Side-chain swaps in an antibody Fv against a staphylococcal helix-turn-helix regulator

This site posed a mixed chemical problem: a binder had to cover greasy side chains on helices and loops while also accommodating arginines, exposed backbone and a glutamate-rich tail. The target was a helix-turn-helix transcriptional regulator from Staphylococcus, possibly just one domain of it, and the binder was an antibody Fv.

Target sequence: MENHVKKFRTRNNWNQEELAKKVDVSRQIISLIERNRLIPSVIVATKIAKNFSINVENLFILEDKE

Starting Fv: VH: QVQLQQSGAELVRAGSSVKMSCKASGYNFTIREINWVKQRPGQGLEWIGYIKPSSGTTSYNEKFKGKTTLTVDRSSSTAYMQLRSLTSEDAAVYFCARLAYQFIFGGGYYFDSWGQGTTLTVSS VL: DIQMTQTTSSLSASLGDRVTISCRASQDIFNVLNWYQQKPDGTVKLLIYYASRLHSGVPSRFSGSGSGTDYSLTISNLEHEDIATYFCQQIAGEPLTFGGGTKLEIK

Every structure and binding effect here was computed, so however plausible, none is a measurement. Numbering runs sequentially along each chain and follows no antibody scheme. Binder residues are labelled heavy or light, and the baseline means the best design up to that point.

1. The first variant carried heavy Y50E/I104F. Heavy Tyr50, in CDR-H2, only grazed target Arg37, and heavy Ile104, in CDR-H3, had no lasting contact. The swaps left the predicted grip about as it was. The new Phe rested against target Val42, but the Glu found no steady partner despite the nearby arginine, and light Ile91 lost its packing on Arg37. The gain and loss may have cancelled, and neither swap was kept.

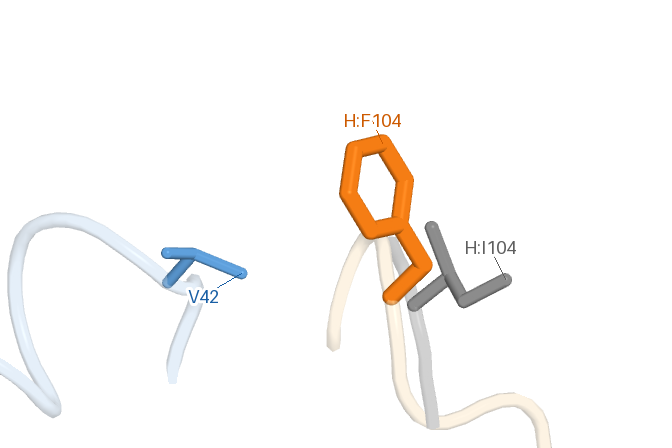
Heavy I104F beside target Val42, with the old side chain in gray, the new one in orange and target residues in blue. Here and below, any dashes link polar atoms that lie close in one sampled model; the text counts only contacts that most of the models share.

2. Next came heavy I31G with light A92T. Heavy Ile31, in CDR-H1, lay against target Glu63, while light Ala92, in CDR-L3, made a backbone hydrogen bond to target Arg35. According to the prediction, this variant bound about as well as the baseline. The Thr kept that bond and added packing on target Leu32, while the Gly made no steady contact. Heavy Tyr109 gained a hydrogen bond to the backbone of target Met1, and heavy Tyr101 lost one to Glu63. It looked like an even trade, and the starting design stayed.

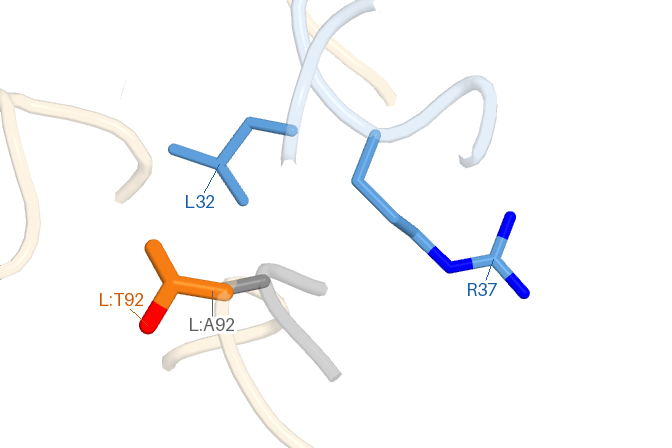
Light A92T with target Leu32 and Arg37.

3. Heavy Y109W and light F30Y each exchanged one aromatic for another. Heavy Tyr109, in CDR-H3, covered target Asn36, Arg37 and Ile39, and light Phe30, in CDR-L1, sat on the helical residues Gln28, Ile29 and Leu32. With these swaps, the modelled binder appeared to hold the target more tightly. The Trp kept the old contacts and also reached Met1 and Leu38, while heavy Tyr101 shifted from target Ile39 to Leu62. Light Tyr30 touched the same residues as the Phe had. The broader indole was the likelier source of the gain, though the pairing left that unproven. Both swaps entered the baseline.

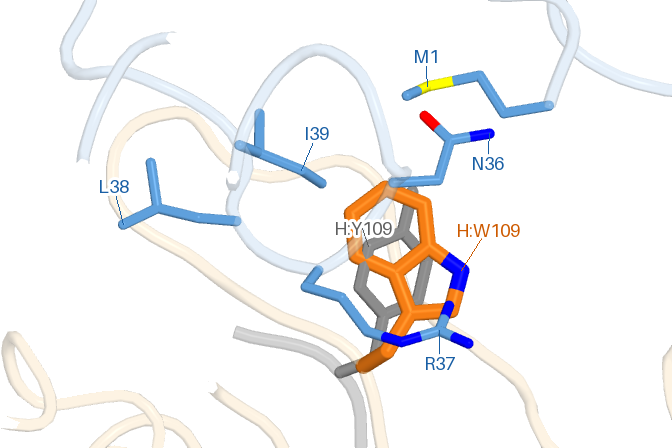
Heavy Y109W with target Met1, Asn36, Arg37, Leu38 and Ile39.

4. Heavy E33Y replaced a CDR-H1 glutamate that formed a salt bridge with target Arg37. Judged against the baseline, it conferred greatly diminished predicted binding. The Tyr made no steady contact. Light Glu94 picked up a salt bridge to Arg37, light Ile91 traded its packing there for a backbone hydrogen bond, and light Val32 came off target Leu32. Putting a bulky neutral ring in place of an acid probably disturbed the arrangement around the arginine. Heavy Glu33 was retained.

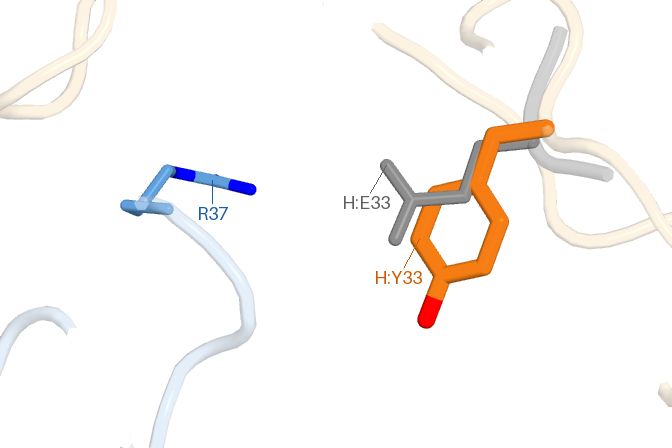
Heavy E33Y with target Arg37.

5. This variant combined heavy Y101N with light I91Y. Heavy Tyr101, in CDR-H3, leaned on target Met1 and Leu62 and hydrogen-bonded to Glu63, while light Ile91, in CDR-L3, packed against Arg37. Checked in silico, the pair looked like a major downgrade. No reliable bound structure emerged, so there were no new contacts to read. The Asn may have been too short to do the ring's work, or the Tyr too large beside Arg37. Both were dropped.

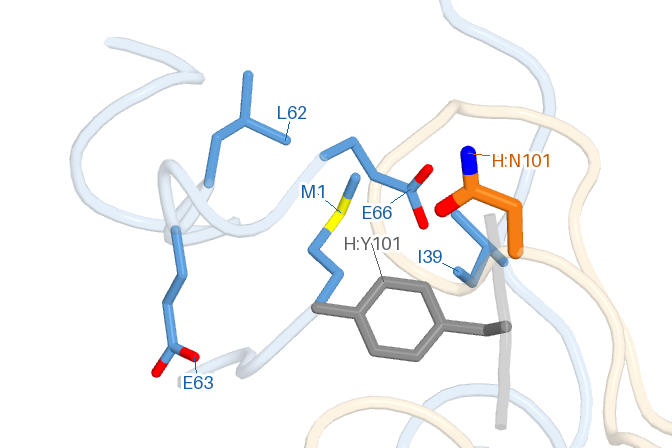
Heavy Y101N with target Met1, Ile39, Leu62, Glu63 and Glu66.

6. Heavy F103I came with light A92Q. Heavy Phe103, in CDR-H3, nestled among target Met1, Ile39, Phe60 and Leu62, and light Ala92 had its backbone bond to Arg35. For this pair, predicted binding got much worse, and the Fv could not be placed with confidence. Ile is hydrophobic too, but it may have lacked the reach and flat face to fill that cluster. The longer Gln could also have been responsible. The baseline stood.

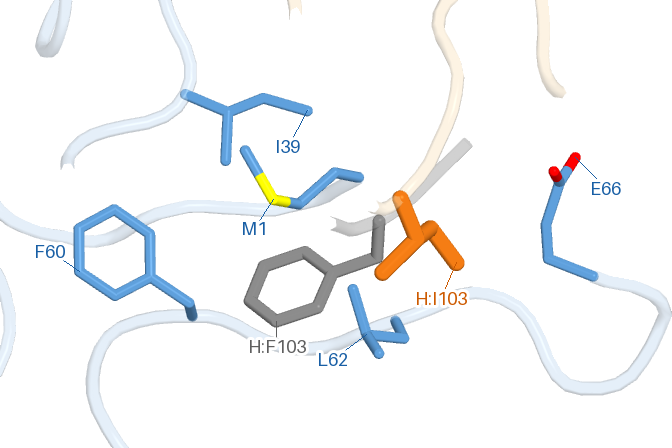
Heavy F103I with target Met1, Ile39, Phe60, Leu62 and Glu66.

7. Heavy W109I altered the residue spanning target Met1 and the loop from Asn36 to Ile39. The predicted grip loosened. The Ile only brushed Asn36 and Arg37, and the salt bridges from heavy Arg32 to target Glu63 and from heavy Glu33 to Arg37 disappeared. Light Glu94 engaged Arg37 instead, and heavy Tyr101 slid back from Leu62 to Ile39. As a lone swap, this suggested that the position needed a broad ring more than mere hydrophobicity. The Trp stayed.

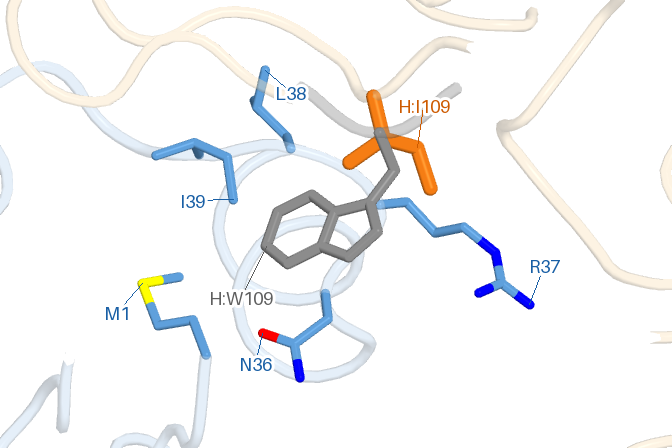
Heavy W109I with target Met1, Asn36, Arg37, Leu38 and Ile39.

8. The next variant paired heavy G107D with light Y30P. Heavy Gly107, in CDR-H3, hydrogen-bonded backbone to backbone with target Ile39, and light Tyr30 covered Gln28, Ile29 and Leu32. According to the prediction, it bound far worse than the baseline, with no trustworthy pose. Pro removed an aromatic face and could have bent CDR-L1, while Asp added bulk and charge where the backbones met. Either might have been enough, and neither was kept.

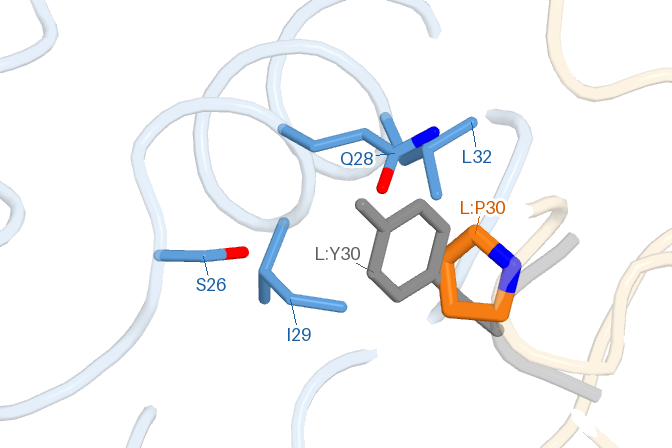
Light Y30P with target Ser26, Gln28, Ile29 and Leu32.

9. Heavy G107P and light I91V changed the glycine bonded to target Ile39 and the isoleucine lying against Arg37. With these, the binder appeared to bind far less tightly in the model, and its position was uncertain. Proline has no backbone NH to donate and tightly restricts loop shape, so it seemed a likelier cause than trimming Ile to Val, though the two were not separated. The variant was discarded.

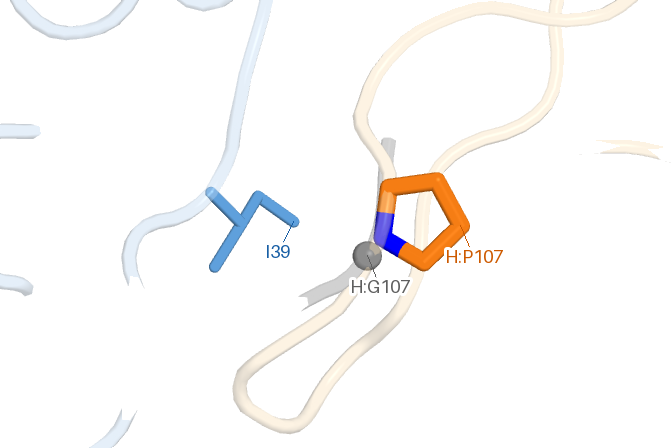
Heavy G107P with target Ile39.

10. Heavy G107Y/W109K changed both the backbone partner of target Ile39 and the ring lying over the same loop. Judged against the baseline, the pair conferred sharply reduced predicted binding, and no dependable complex formed. A Tyr may have found no room at the glycine position, while a Lys gave up the indole surface and could have been repelled by target Arg37. The baseline was unchanged.

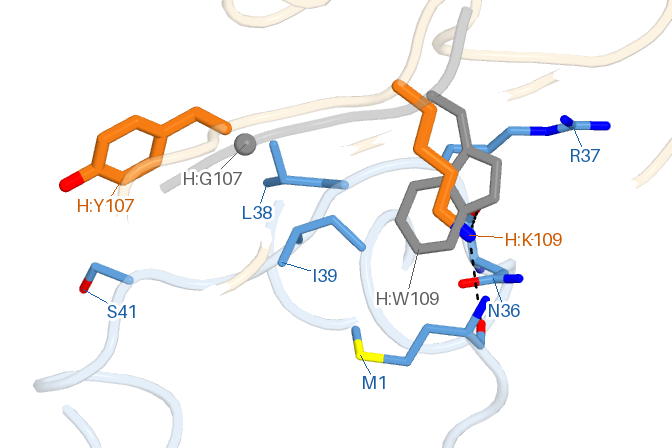
Heavy G107Y/W109K with target Met1, Asn36, Arg37, Leu38, Ile39 and Ser41.

11. Heavy G107D was then made alone, again at the residue bonded to the backbone of target Ile39. In silico, it looked like a large downgrade. The backbone bond actually survived, but heavy Trp109 lost its packing on Ile39 and gained a hydrogen bond to the backbone of Asn36. Those modest shifts hardly explained so large a drop. Since Asp, Pro and Tyr all appeared in much poorer variants, the loop probably relied on glycine's small size or backbone freedom. The Gly stayed.

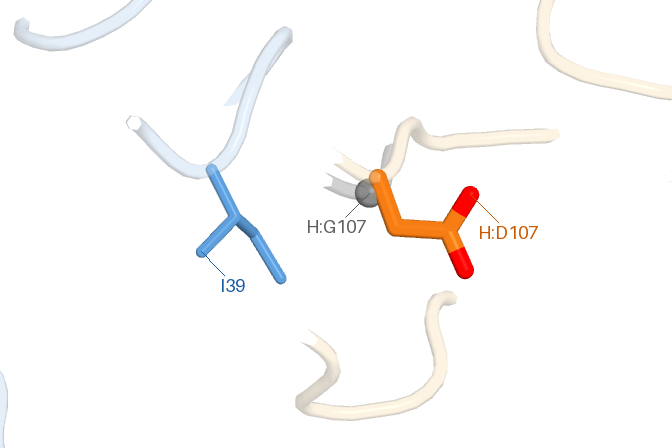
Heavy G107D with target Ile39.

12. Light Y50Q replaced a CDR-L2 ring that rested on target Leu38. Here, predicted binding got better. The Gln made only glancing contact with Arg37 and Leu38, while heavy Tyr101 added packing on target Glu63. Direct contacts did not explain the gain well, but a slimmer, flexible side chain may have let the Fv settle more comfortably. This became the baseline.

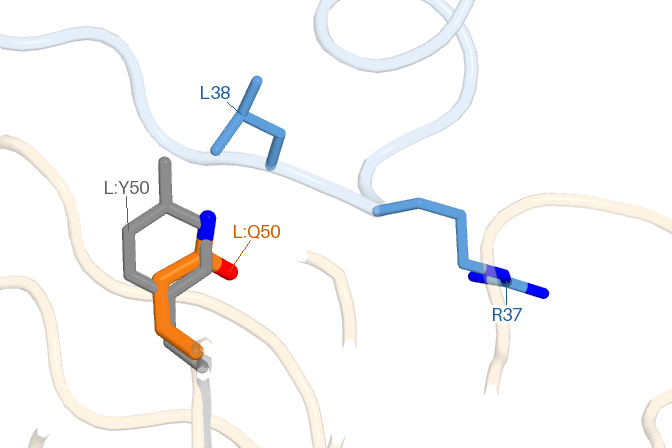
Light Y50Q with target Arg37 and Leu38.

13. Heavy I31F was joined by light A92G. Heavy Ile31 touched target Glu63, and light Ala92 was bonded through its backbone to Arg35. The swaps loosened the predicted grip. The Phe reached both Glu63 and Glu66, and the Gly kept the backbone bond, so lost contacts were not the explanation. A greasy ring may have been a poor neighbour for carboxylates, or the Gly may have made CDR-L3 too floppy. Neither was carried forward.

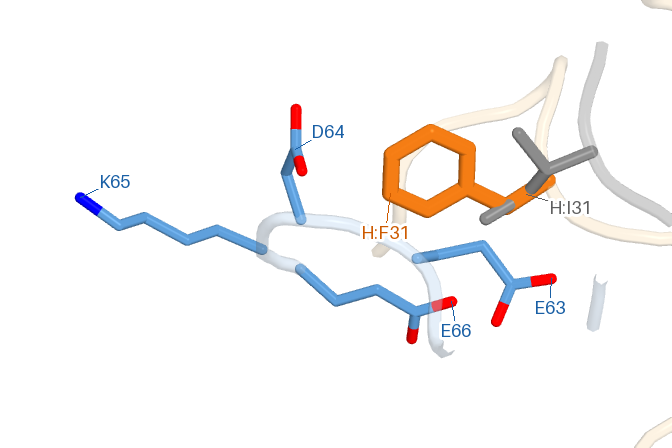
Heavy I31F with target Glu63, Asp64, Lys65 and Glu66.

14. Heavy I31N came with light Q50M. Heavy Ile31 again lay against target Glu63, and light Gln50 skimmed Arg37 and Leu38. According to the prediction, this variant bound better than the baseline. The Asn stayed on Glu63 and hydrogen-bonded to Glu66, while the Met packed on Leu38. An amide plausibly suited the acidic tail, and Met offered nonpolar contact without a rigid ring, but the credit could not be divided. Heavy Glu33 lost its salt bridge to Arg37, hinting that the cost of E33Y had involved more than that bond. Both swaps joined the baseline.

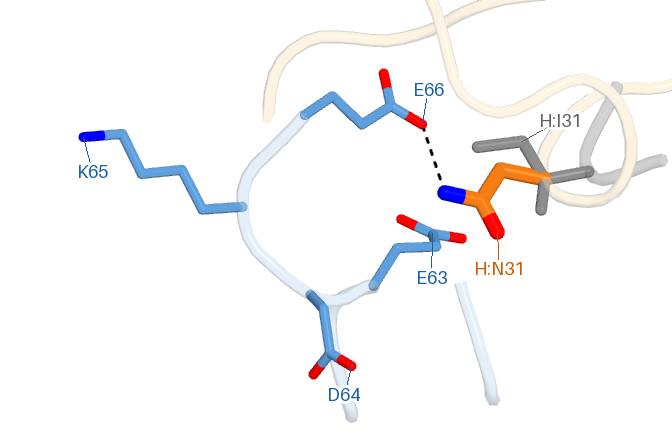
Heavy I31N with target Glu63, Asp64, Lys65 and Glu66.

15. Light V32I added a carbon to a CDR-L1 side chain that packed against target Leu32. With it, the modelled binder appeared to bind less tightly. The Ile touched the same leucine and nothing else changed, so the contacts gave no clear reason. The space may already have been snug for Val, which was retained.

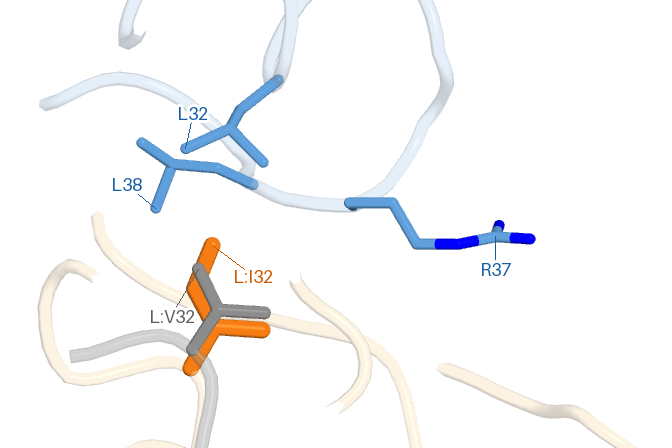
Light V32I with target Leu32, Arg37 and Leu38.

16. Light Y30Q replaced the ring covering target Gln28, Ile29 and Leu32. Judged against the baseline, it conferred far weaker predicted binding. The Gln still touched those residues and even hydrogen-bonded to Gln28, as did the backbone of light Asp28. Across the interface, however, heavy Phe105 lost contact with target Val56. The new polar bonds apparently could not replace an aromatic face over Ile29 and Leu32, and the Tyr stayed.

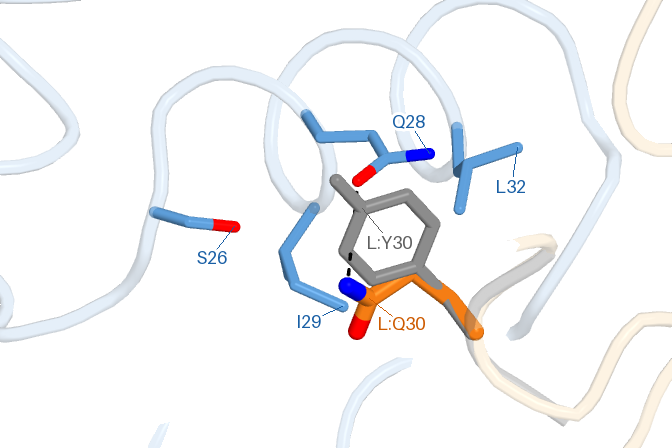
Light Y30Q with target Ser26, Gln28, Ile29 and Leu32.

The best design overall was variant 14, carrying heavy I31N/Y109W and light F30Y/Y50M. It was predicted to bind far better than the starting Fv, with a confidently modelled interface.

Final Fv: VH: QVQLQQSGAELVRAGSSVKMSCKASGYNFTNREINWVKQRPGQGLEWIGYIKPSSGTTSYNEKFKGKTTLTVDRSSSTAYMQLRSLTSEDAAVYFCARLAYQFIFGGGWYFDSWGQGTTLTVSS VL: DIQMTQTTSSLSASLGDRVTISCRASQDIYNVLNWYQQKPDGTVKLLIYMASRLHSGVPSRFSGSGSGTDYSLTISNLEHEDIATYFCQQIAGEPLTFGGGTKLEIK

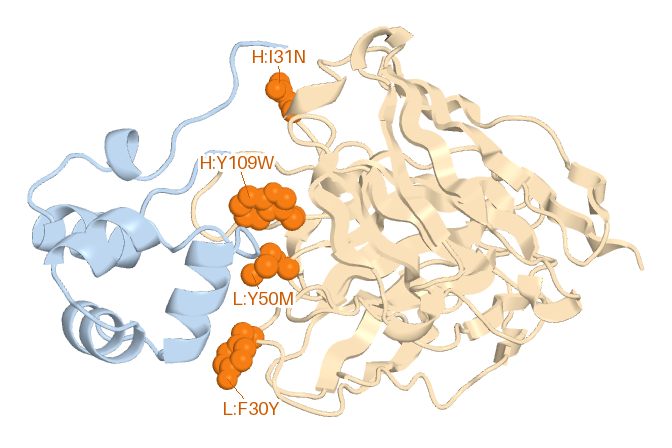
The whole final complex, with the target in pale blue, the binder in pale orange and side chains that differ from the start as orange spheres.

For this target, the predictions favored an aromatic CDR-H3 with a glycine pressed against the target's backbone. The clearest preferences were Gly at heavy 107, beside target Ile39, and a broad ring, with Trp in the best design, at heavy 109 over Met1 and Asn36 to Ile39. Heavy Phe103 filled the cluster around target Phe60, and heavy Tyr101 linked Met1, Leu62 and Glu63, though both were swapped only in pairs. Heavy Phe105, on target Val42, Ala45 and Val56, and heavy Gly106, bonded to the target's backbone, were never varied.

On the light chain, the predictions favored an aromatic at position 30 and a compact Val at 32 against the target's helix, and a flexible Gln or Met at 50 near target Leu38. Light Ile91 and Ala92 supplied backbone bonds to target Arg37 and Arg35. The acidic tail was met by heavy Arg32 and, with less certain benefit, a small polar Asn at heavy 31. The swaps to avoid, on these predictions, were adding a side chain at heavy 107, putting a bulky ring in place of heavy Glu33, enlarging light Val32, and giving up an interface aromatic at heavy 109 or light 30, even for a new hydrogen bond.